# Reading a minibinder interface on methionine sulfoxide reductase

The target is a fungal peptide-methionine (R)-S-oxide reductase: MSFLGALFGSSASKSSDNMSYPDKRSNEEWRAVLNKEQFRILREKGTERAGTGKYDKHSPEAGVYTCAGCDAPLYKANHKFQSGCGWPAYYDSIPGAVTRHEDRTLGMARTEIVCSNCGGHLGHVFKGEGHATPTDERHCVNSISLNFTEDEGKAKESKA

The starting design is a 77-residue minibinder: DEKRKDELQWVLRYYFSEAMKNHPGVKPKERSRYYLKLVAELEQIMEDNPGKTIEQHIEIIKEMVKKADKRIRRDNQ

This is the structural model for those sequences.
Amino acid sequence: MSFLGALFGSSASKSSDNMSYPDKRSNEEWRAVLNKEQFRILREKGTERAGTGKYDKHSPEAGVYTCAGCDAPLYKANHKFQSGCGWPAYYDSIPGAVTRHEDRTLGMARTEIVCSNCGGHLGHVFKGEGHATPTDERHCVNSISLNFTEDEGKAKESKA
Amino acid sequence: DEKRKDELQWVLRYYFSEAMKNHPGVKPKERSRYYLKLVAELEQIMEDNPGKTIEQHIEIIKEMVKKADKRIRRDNQ
Repeated sequence: MSFLGALFGSSASKSSDNMSYPDKRSNEEWRAVLNKEQFRILREKGTERAGTGKYDKHSPEAGVYTCAGCDAPLYKANHKFQSGCGWPAYYDSIPGAVTRHEDRTLGMARTEIVCSNCGGHLGHVFKGEGHATPTDERHCVNSISLNFTEDEGKAKESKA
Repeated sequence: DEKRKDELQWVLRYYFSEAMKNHPGVKPKERSRYYLKLVAELEQIMEDNPGKTIEQHIEIIKEMVKKADKRIRRDNQ
């Protein structure tokens, strides 16, 4: 099914919808620049094995997590918290940086999050877990979907 | 296959997240210990039981989480 607007498109592994996301690269183009695991996770909605990601226990005092596919800024260091979930956890994102889709797996409803710039799969949102954080949400994100820079100025850049 | 593994690990993550709502005082390091043990157990169960259906694995996951919930309750009384 087609979707509306650039920021609410599907990130399905078949190909990106050029009208849905600013980054218009096809799956062929993504395969040329992503390694196999990055492609599986960012473009095919894969999940890295719990507890194995380079950012799982990463606790920087400053910096920005960016999309490993398109380099768009996604999360600030101060959004990150230690949830004990086995993946990087964030209670909030840089405004406009992530787009939510409702999907289902095995009959269960999920809130998928993708990079708003390229549609790359990031992970899912969990709610109501009672963490000592400013929001009631946990963005549970694959490390393989992310890169990190200590440059705080990155958080203010538009991926245009 | 990888897709089935990803889906069943997500089911475990979902049910564990729901169970942890019963235990708001469990600290992140302790939560991680419980959860990663379940991840490893599910991996072993899937490896040992390649003939089980998705639905059978979901029931196993529900039981795994139910047992973990009881263990967490005892440990944190």

The site is built mostly from target loops, including G46 to G51, Q82 to W87, L106 to A109 and G128 to H131. Strands contribute R110, F126, K127, R138 and C140, and a helix supplies R40. The binder meets this surface mainly with its first two helices, while the third touches target L106.

The structures here are computed rather than measured, so every effect on binding is a prediction too. Each step makes one mutation in the reference, the best design so far, and is compared with it.

Step 1. K21Q changes a lysine on binder helix 1 that hydrogen bonds to the backbone of target K127 and rests against G128. The variant scores below the reference. Glutamine keeps the G128 contact but loses the hydrogen bond, and binder E43 stops packing against target R49. The shorter, uncharged side chain probably makes a poorer partner for this stretch of backbone.

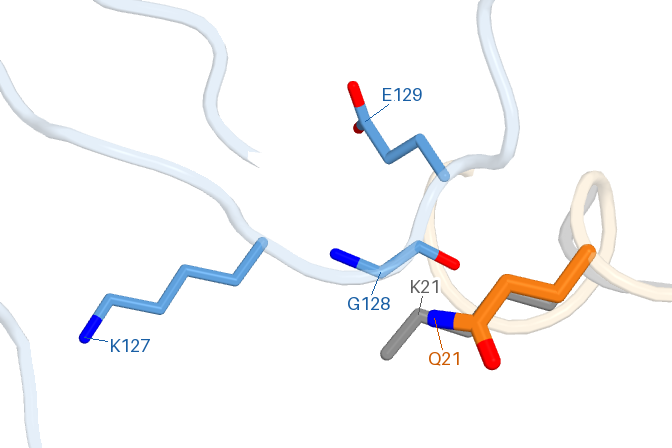
K21Q, with the old side chain in gray, the new one in orange and target K127, G128 and E129 in blue. Each close-up shows one of several predicted models, with close polar atoms joined by dashes; the text goes by what most predictions agree on, which may be fewer bonds.

Step 2. K21T puts a short, branched residue in place of the same lysine, the binder's link to target K127 and G128. The mutation is predicted to be deleterious. Threonine only grazes target G128 and E129, and its hydroxyl seems to sit too close to the helix to reach the K127 backbone.

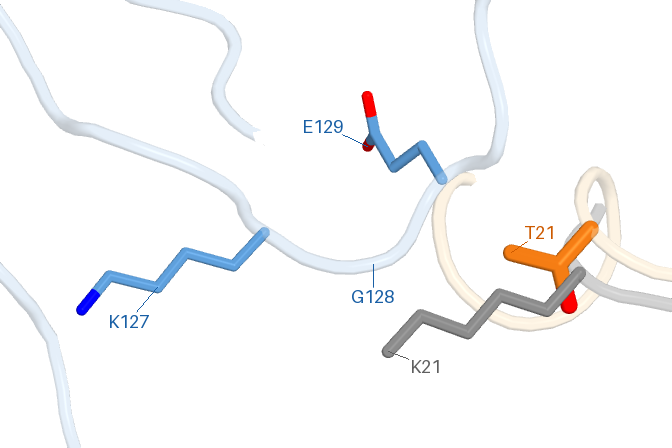
K21T beside target K127, G128 and E129.

Step 3. K21H offers a ring where lysine meets target K127 and G128. It scores far below the reference. Histidine lies against target E129 without the backbone hydrogen bond, and binder V39 loses touch with target A50. A rigid ring may fit poorly here, though the contacts do not fully explain the size of the drop.

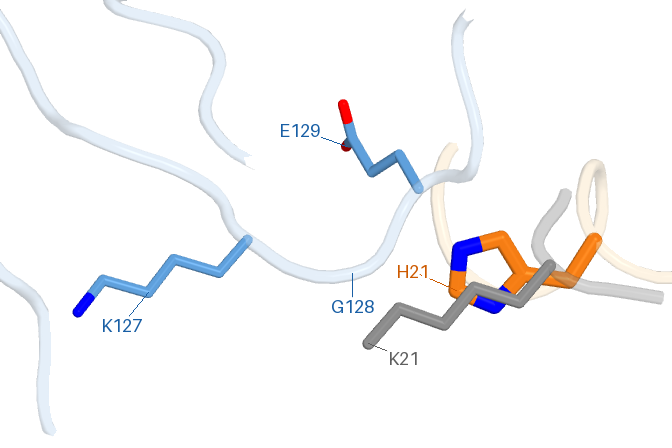
K21H with target K127, G128 and E129.

Step 4. S17A removes a hydroxyl one turn earlier on helix 1, where serine touches target F126 and hydrogen bonds to E129. This scores below the reference. Alanine makes only glancing contact with target F126, E129 and R138, and binder D6, V39 and E43 also lose interactions. The hydroxyl likely helps hold the helix in position.

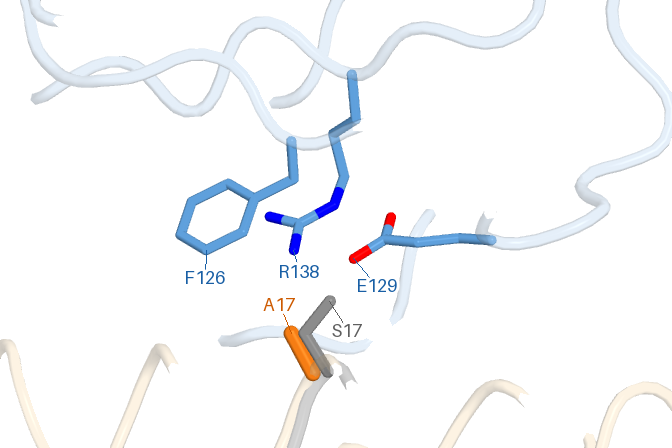
S17A near target F126, E129 and R138.

Step 5. Y35F takes the hydroxyl off a helix 2 tyrosine that sits against target C85 and W87. The mutation is predicted to be beneficial, and the variant becomes the reference. Phenylalanine keeps both partners, although binder R13 loses contact with target C140. A plausible reason is that this largely nonpolar patch suits a plain ring better than one with a hydroxyl to satisfy.

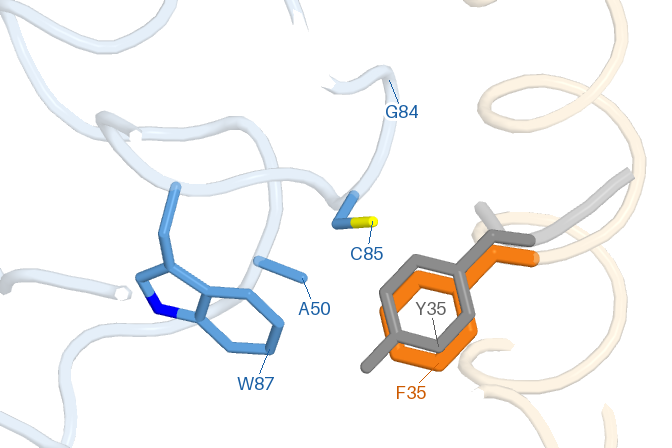
Y35F among target A50, G84, C85 and W87.

Step 6. P28N replaces a helix 2 proline that leans on target Q82. The result scores below the reference, which now carries F35. Asparagine trades that packing for a hydrogen bond to the Q82 backbone. The new bond apparently does not make up for proline's compact nonpolar surface or its rigidity.

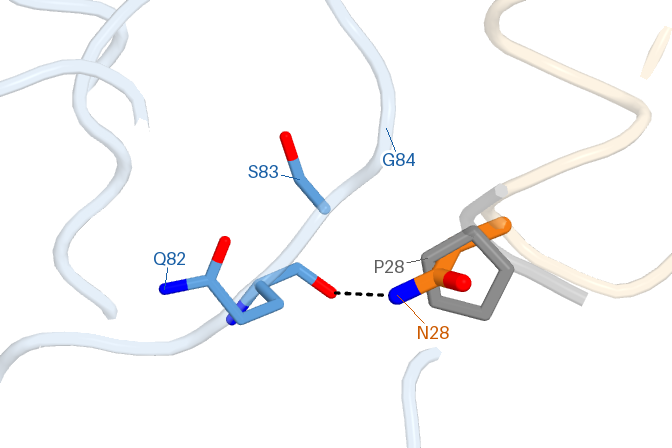
P28N next to target Q82, S83 and G84.

Step 7. R31S shortens a helix 2 arginine that, in the current reference, lies along target G84 and C85 and hydrogen bonds to H131. It is predicted to be strongly deleterious. Serine hardly reaches G84. Binder E7 and Q9 gain contacts, but S17 lets go of target F126 and E129, and K21 loses its bond to target K127. This pattern suggests that the binder shifts when position 31 stops holding the loop.

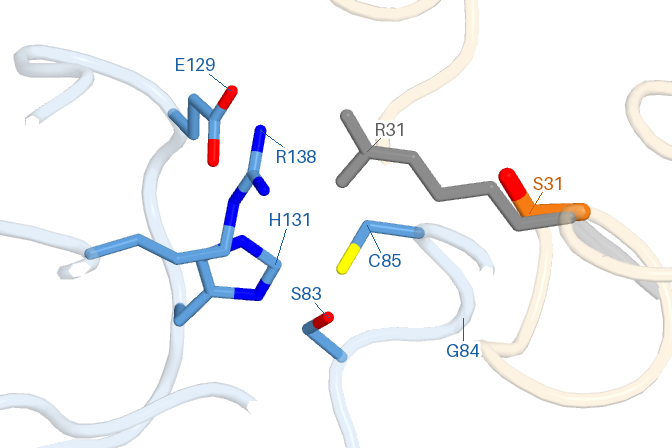
R31S with target S83, G84, C85 and H131.

Step 8. P28G strips away the proline ring that contacts target Q82. The variant scores far below the reference. Glycine leaves Q82 and only brushes target G84. Binder R31 gains a hydrogen bond to the G84 backbone, while binder S17 comes off target F126. Lost packing and a more flexible helix probably both contribute.

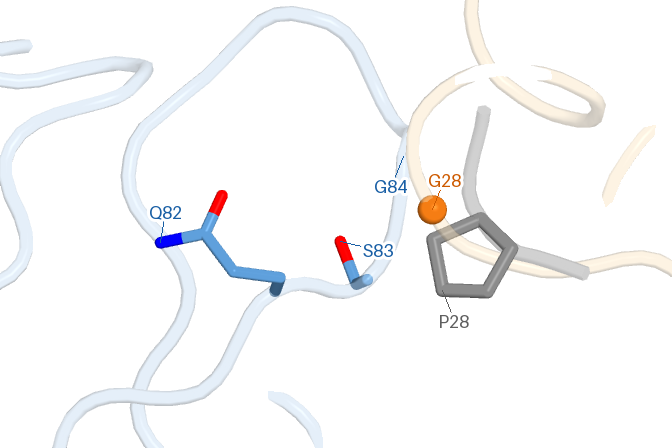
P28G alongside target Q82, S83 and G84.

Step 9. R31N substitutes a small amide for the arginine that contacts target G84, C85 and H131. The change is predicted to be neutral, so the reference keeps R31. Asparagine still packs against G84 and hydrogen bonds to the backbone of target S83 and G84. Set beside the serine result, this suggests that gripping the loop matters more than carrying a charge.

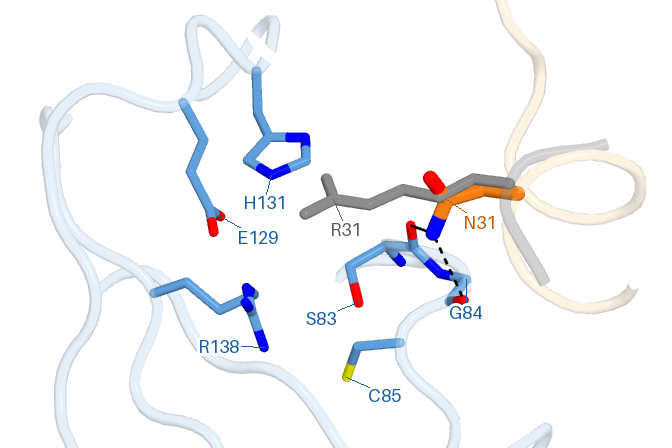
R31N facing target S83, G84, C85 and H131.

Step 10. R13H alters a helix 1 arginine that lies against target W87 and F126. It scores above the reference and is carried forward. Histidine keeps those aromatic neighbors, reaches target C140 and hydrogen bonds to R138. Binder S17 switches from target F126 and E129 to R138, binder Q9 bonds to the backbone of target E48, and binder F35 picks up target A50. A compact, mostly neutral ring likely suits this spot better than a positive side chain so near R138.

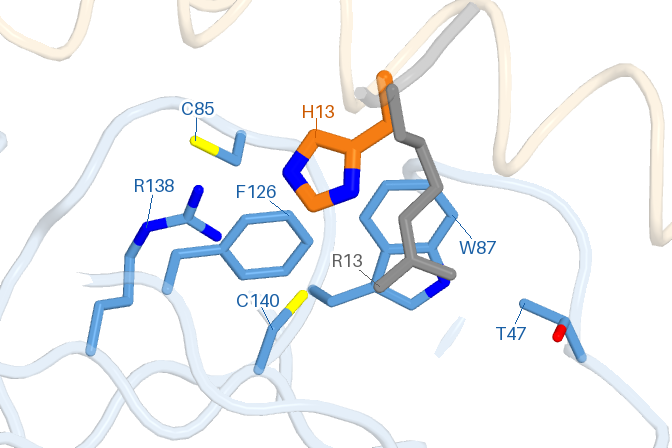
R13H amid target W87, F126, R138 and C140.

Step 11. W10D exchanges a large helix 1 aromatic for a small acid. The tryptophan contacts target M108, R110, H124 and F126, with a hydrogen bond to H124. The mutation is predicted to be beneficial and joins F35 and H13 in the reference. Aspartate forms a salt bridge with target R110 and a hydrogen bond with T47. Binder Y14 gains contacts with target A109 and R110, and binder V11 with target L106, while binder Y15 leaves target M108. Pairing with the arginine's charge appears to be worth more than covering it with bulk.

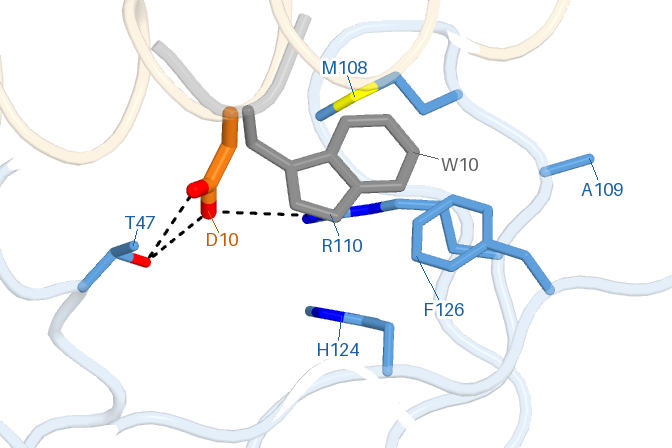
W10D with target T47, M108, R110, H124 and F126.

Step 12. R31N returns in the updated reference, where the arginine rests on target G84 and C85. Again it scores about level and is not kept. Asparagine packs against G84 and hydrogen bonds to its backbone, which probably offsets what the longer side chain provides.

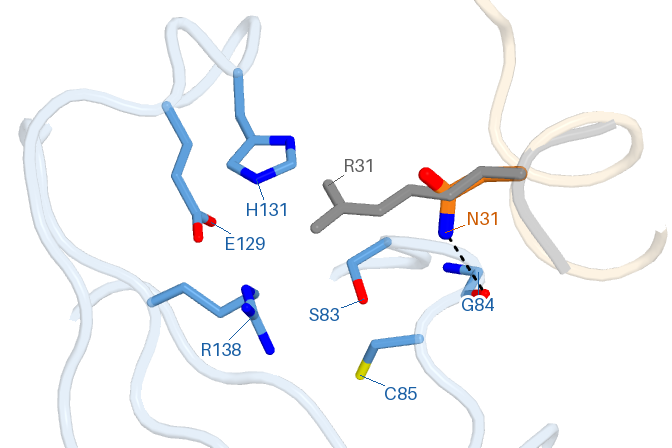
R31N near target S83, G84 and C85.

Step 13. K3Q removes a positive charge near the start of helix 1, from a lysine with no lasting contact with the target. The predicted effect is neutral, and K3 stays. Glutamine finds no stable partner either, as expected for a position outside the working interface.

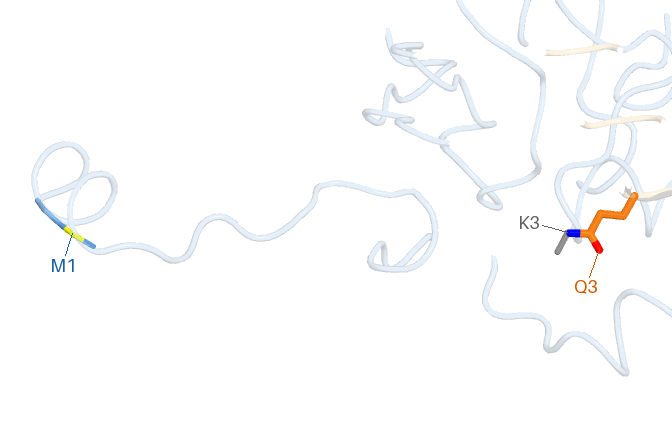
K3Q shown with target M1.

Step 14. K21R changes the lysine that now bonds to the backbone of target K127 and touches E129. The variant scores about the same as the reference, which keeps K21. Arginine hydrogen bonds to the backbone of target K127 and G128. Unlike glutamine, threonine and histidine, tested in the starting design, it retains both length and positive charge, the likely requirements here.

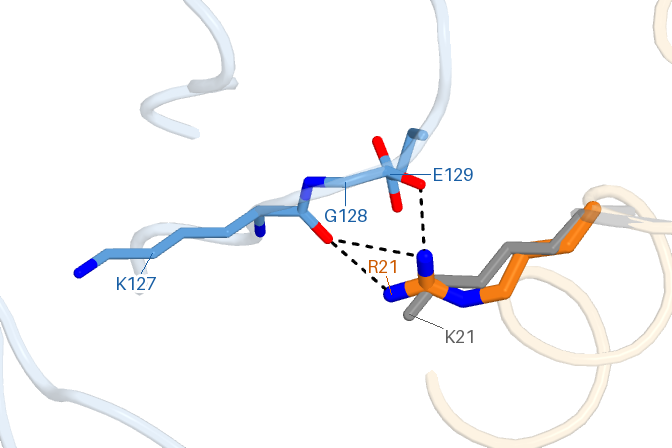
K21R beside target K127, G128 and E129.

Step 15. Q9M replaces a helix 1 glutamine that hydrogen bonds to the backbone of target E48 and A50 and lies against R49 and W87. It is predicted to be neutral and is not carried forward. Methionine preserves the packing without the hydrogen bonds. Easier burial of a nonpolar side chain may balance their loss.

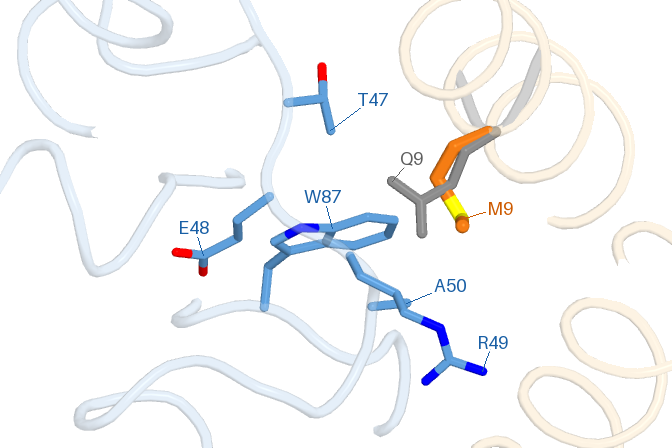
Q9M among target E48, R49, A50 and W87.

Step 16. E2W adds a large ring at the tip of helix 1, where glutamate only skims target R40. The variant scores on a par with the reference, so E2 remains. Tryptophan settles against target R40 and E44, but such contact at the rim is perhaps too exposed to add much.

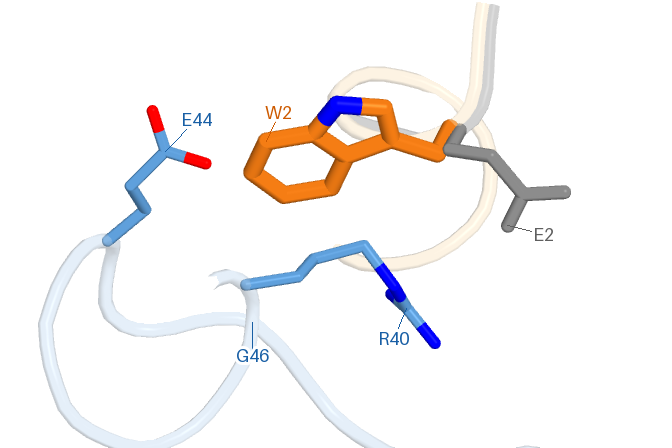
E2W with target R40, E44 and G46.

Step 17. P28A puts a methyl group where proline meets target Q82. The mutation is predicted to be neutral, leaving the reference unchanged. Alanine maintains the Q82 packing that asparagine and glycine lose. It also favors a helical backbone more than they do, and either property could explain why it is tolerated.

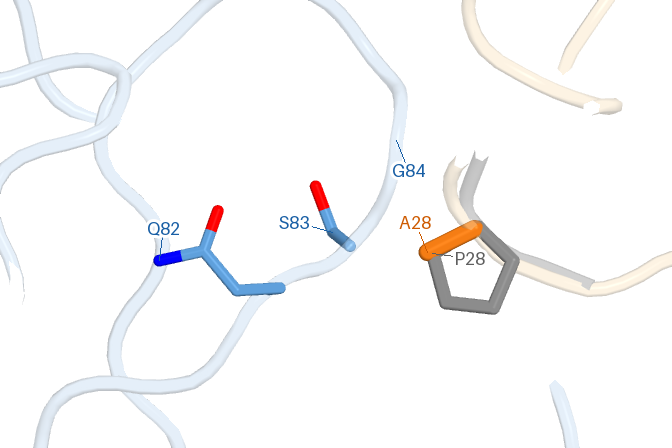
P28A next to target Q82, S83 and G84.

The best design is the reference from step 11, which carries Y35F, R13H and W10D. It scores far above the start, and its interface is predicted with confidence.

Its sequence is: DEKRKDELQDVLHYYFSEAMKNHPGVKPKERSRYFLKLVAELEQIMEDNPGKTIEQHIEIIKEMVKKADKRIRRDNQ

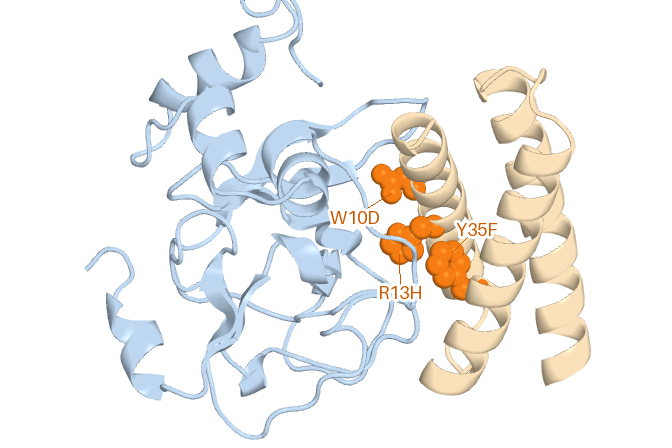
The final complex, with the target in pale blue, the binder in pale orange and the side chains changed by W10D, R13H and Y35F as orange spheres.

What does this target want from a binder? At the center of the site, the predictions favor side chains matched to the local chemistry. Binder position 10 does better with a small acid that pairs with target R110 and T47 than with tryptophan. Position 13 favors a compact polar ring that fits against target W87, F126 and C140 and bonds to R138. Position 35 favors a plain aromatic ring on target A50, C85 and W87.

Around that center, the predictions favor keeping hold of the target's loops and nearby polar groups. That means a long, positive side chain at binder position 21 for the target K127 backbone, and a hydroxyl at 17 for target E129 or R138. Proline or alanine at 28 suits target Q82, and arginine or asparagine at 31 suits the loop around target G84. The final model also has salt bridges from binder D6 and E43 to target R40 and R49, and packing by binder V11, Y14, I54 and I58 around target L106 and M108, though no step tests these positions.

The changes to avoid, by these predictions, are shorter uncharged residues at binder position 21, alanine at 17, glycine or asparagine at 28, and serine at 31. The mutations tried at 2, 3 and 9 make little difference. An added contact is not enough by itself to improve predicted binding, and each of the beneficial mutations makes a side chain smaller while apparently suiting it better to its neighbors.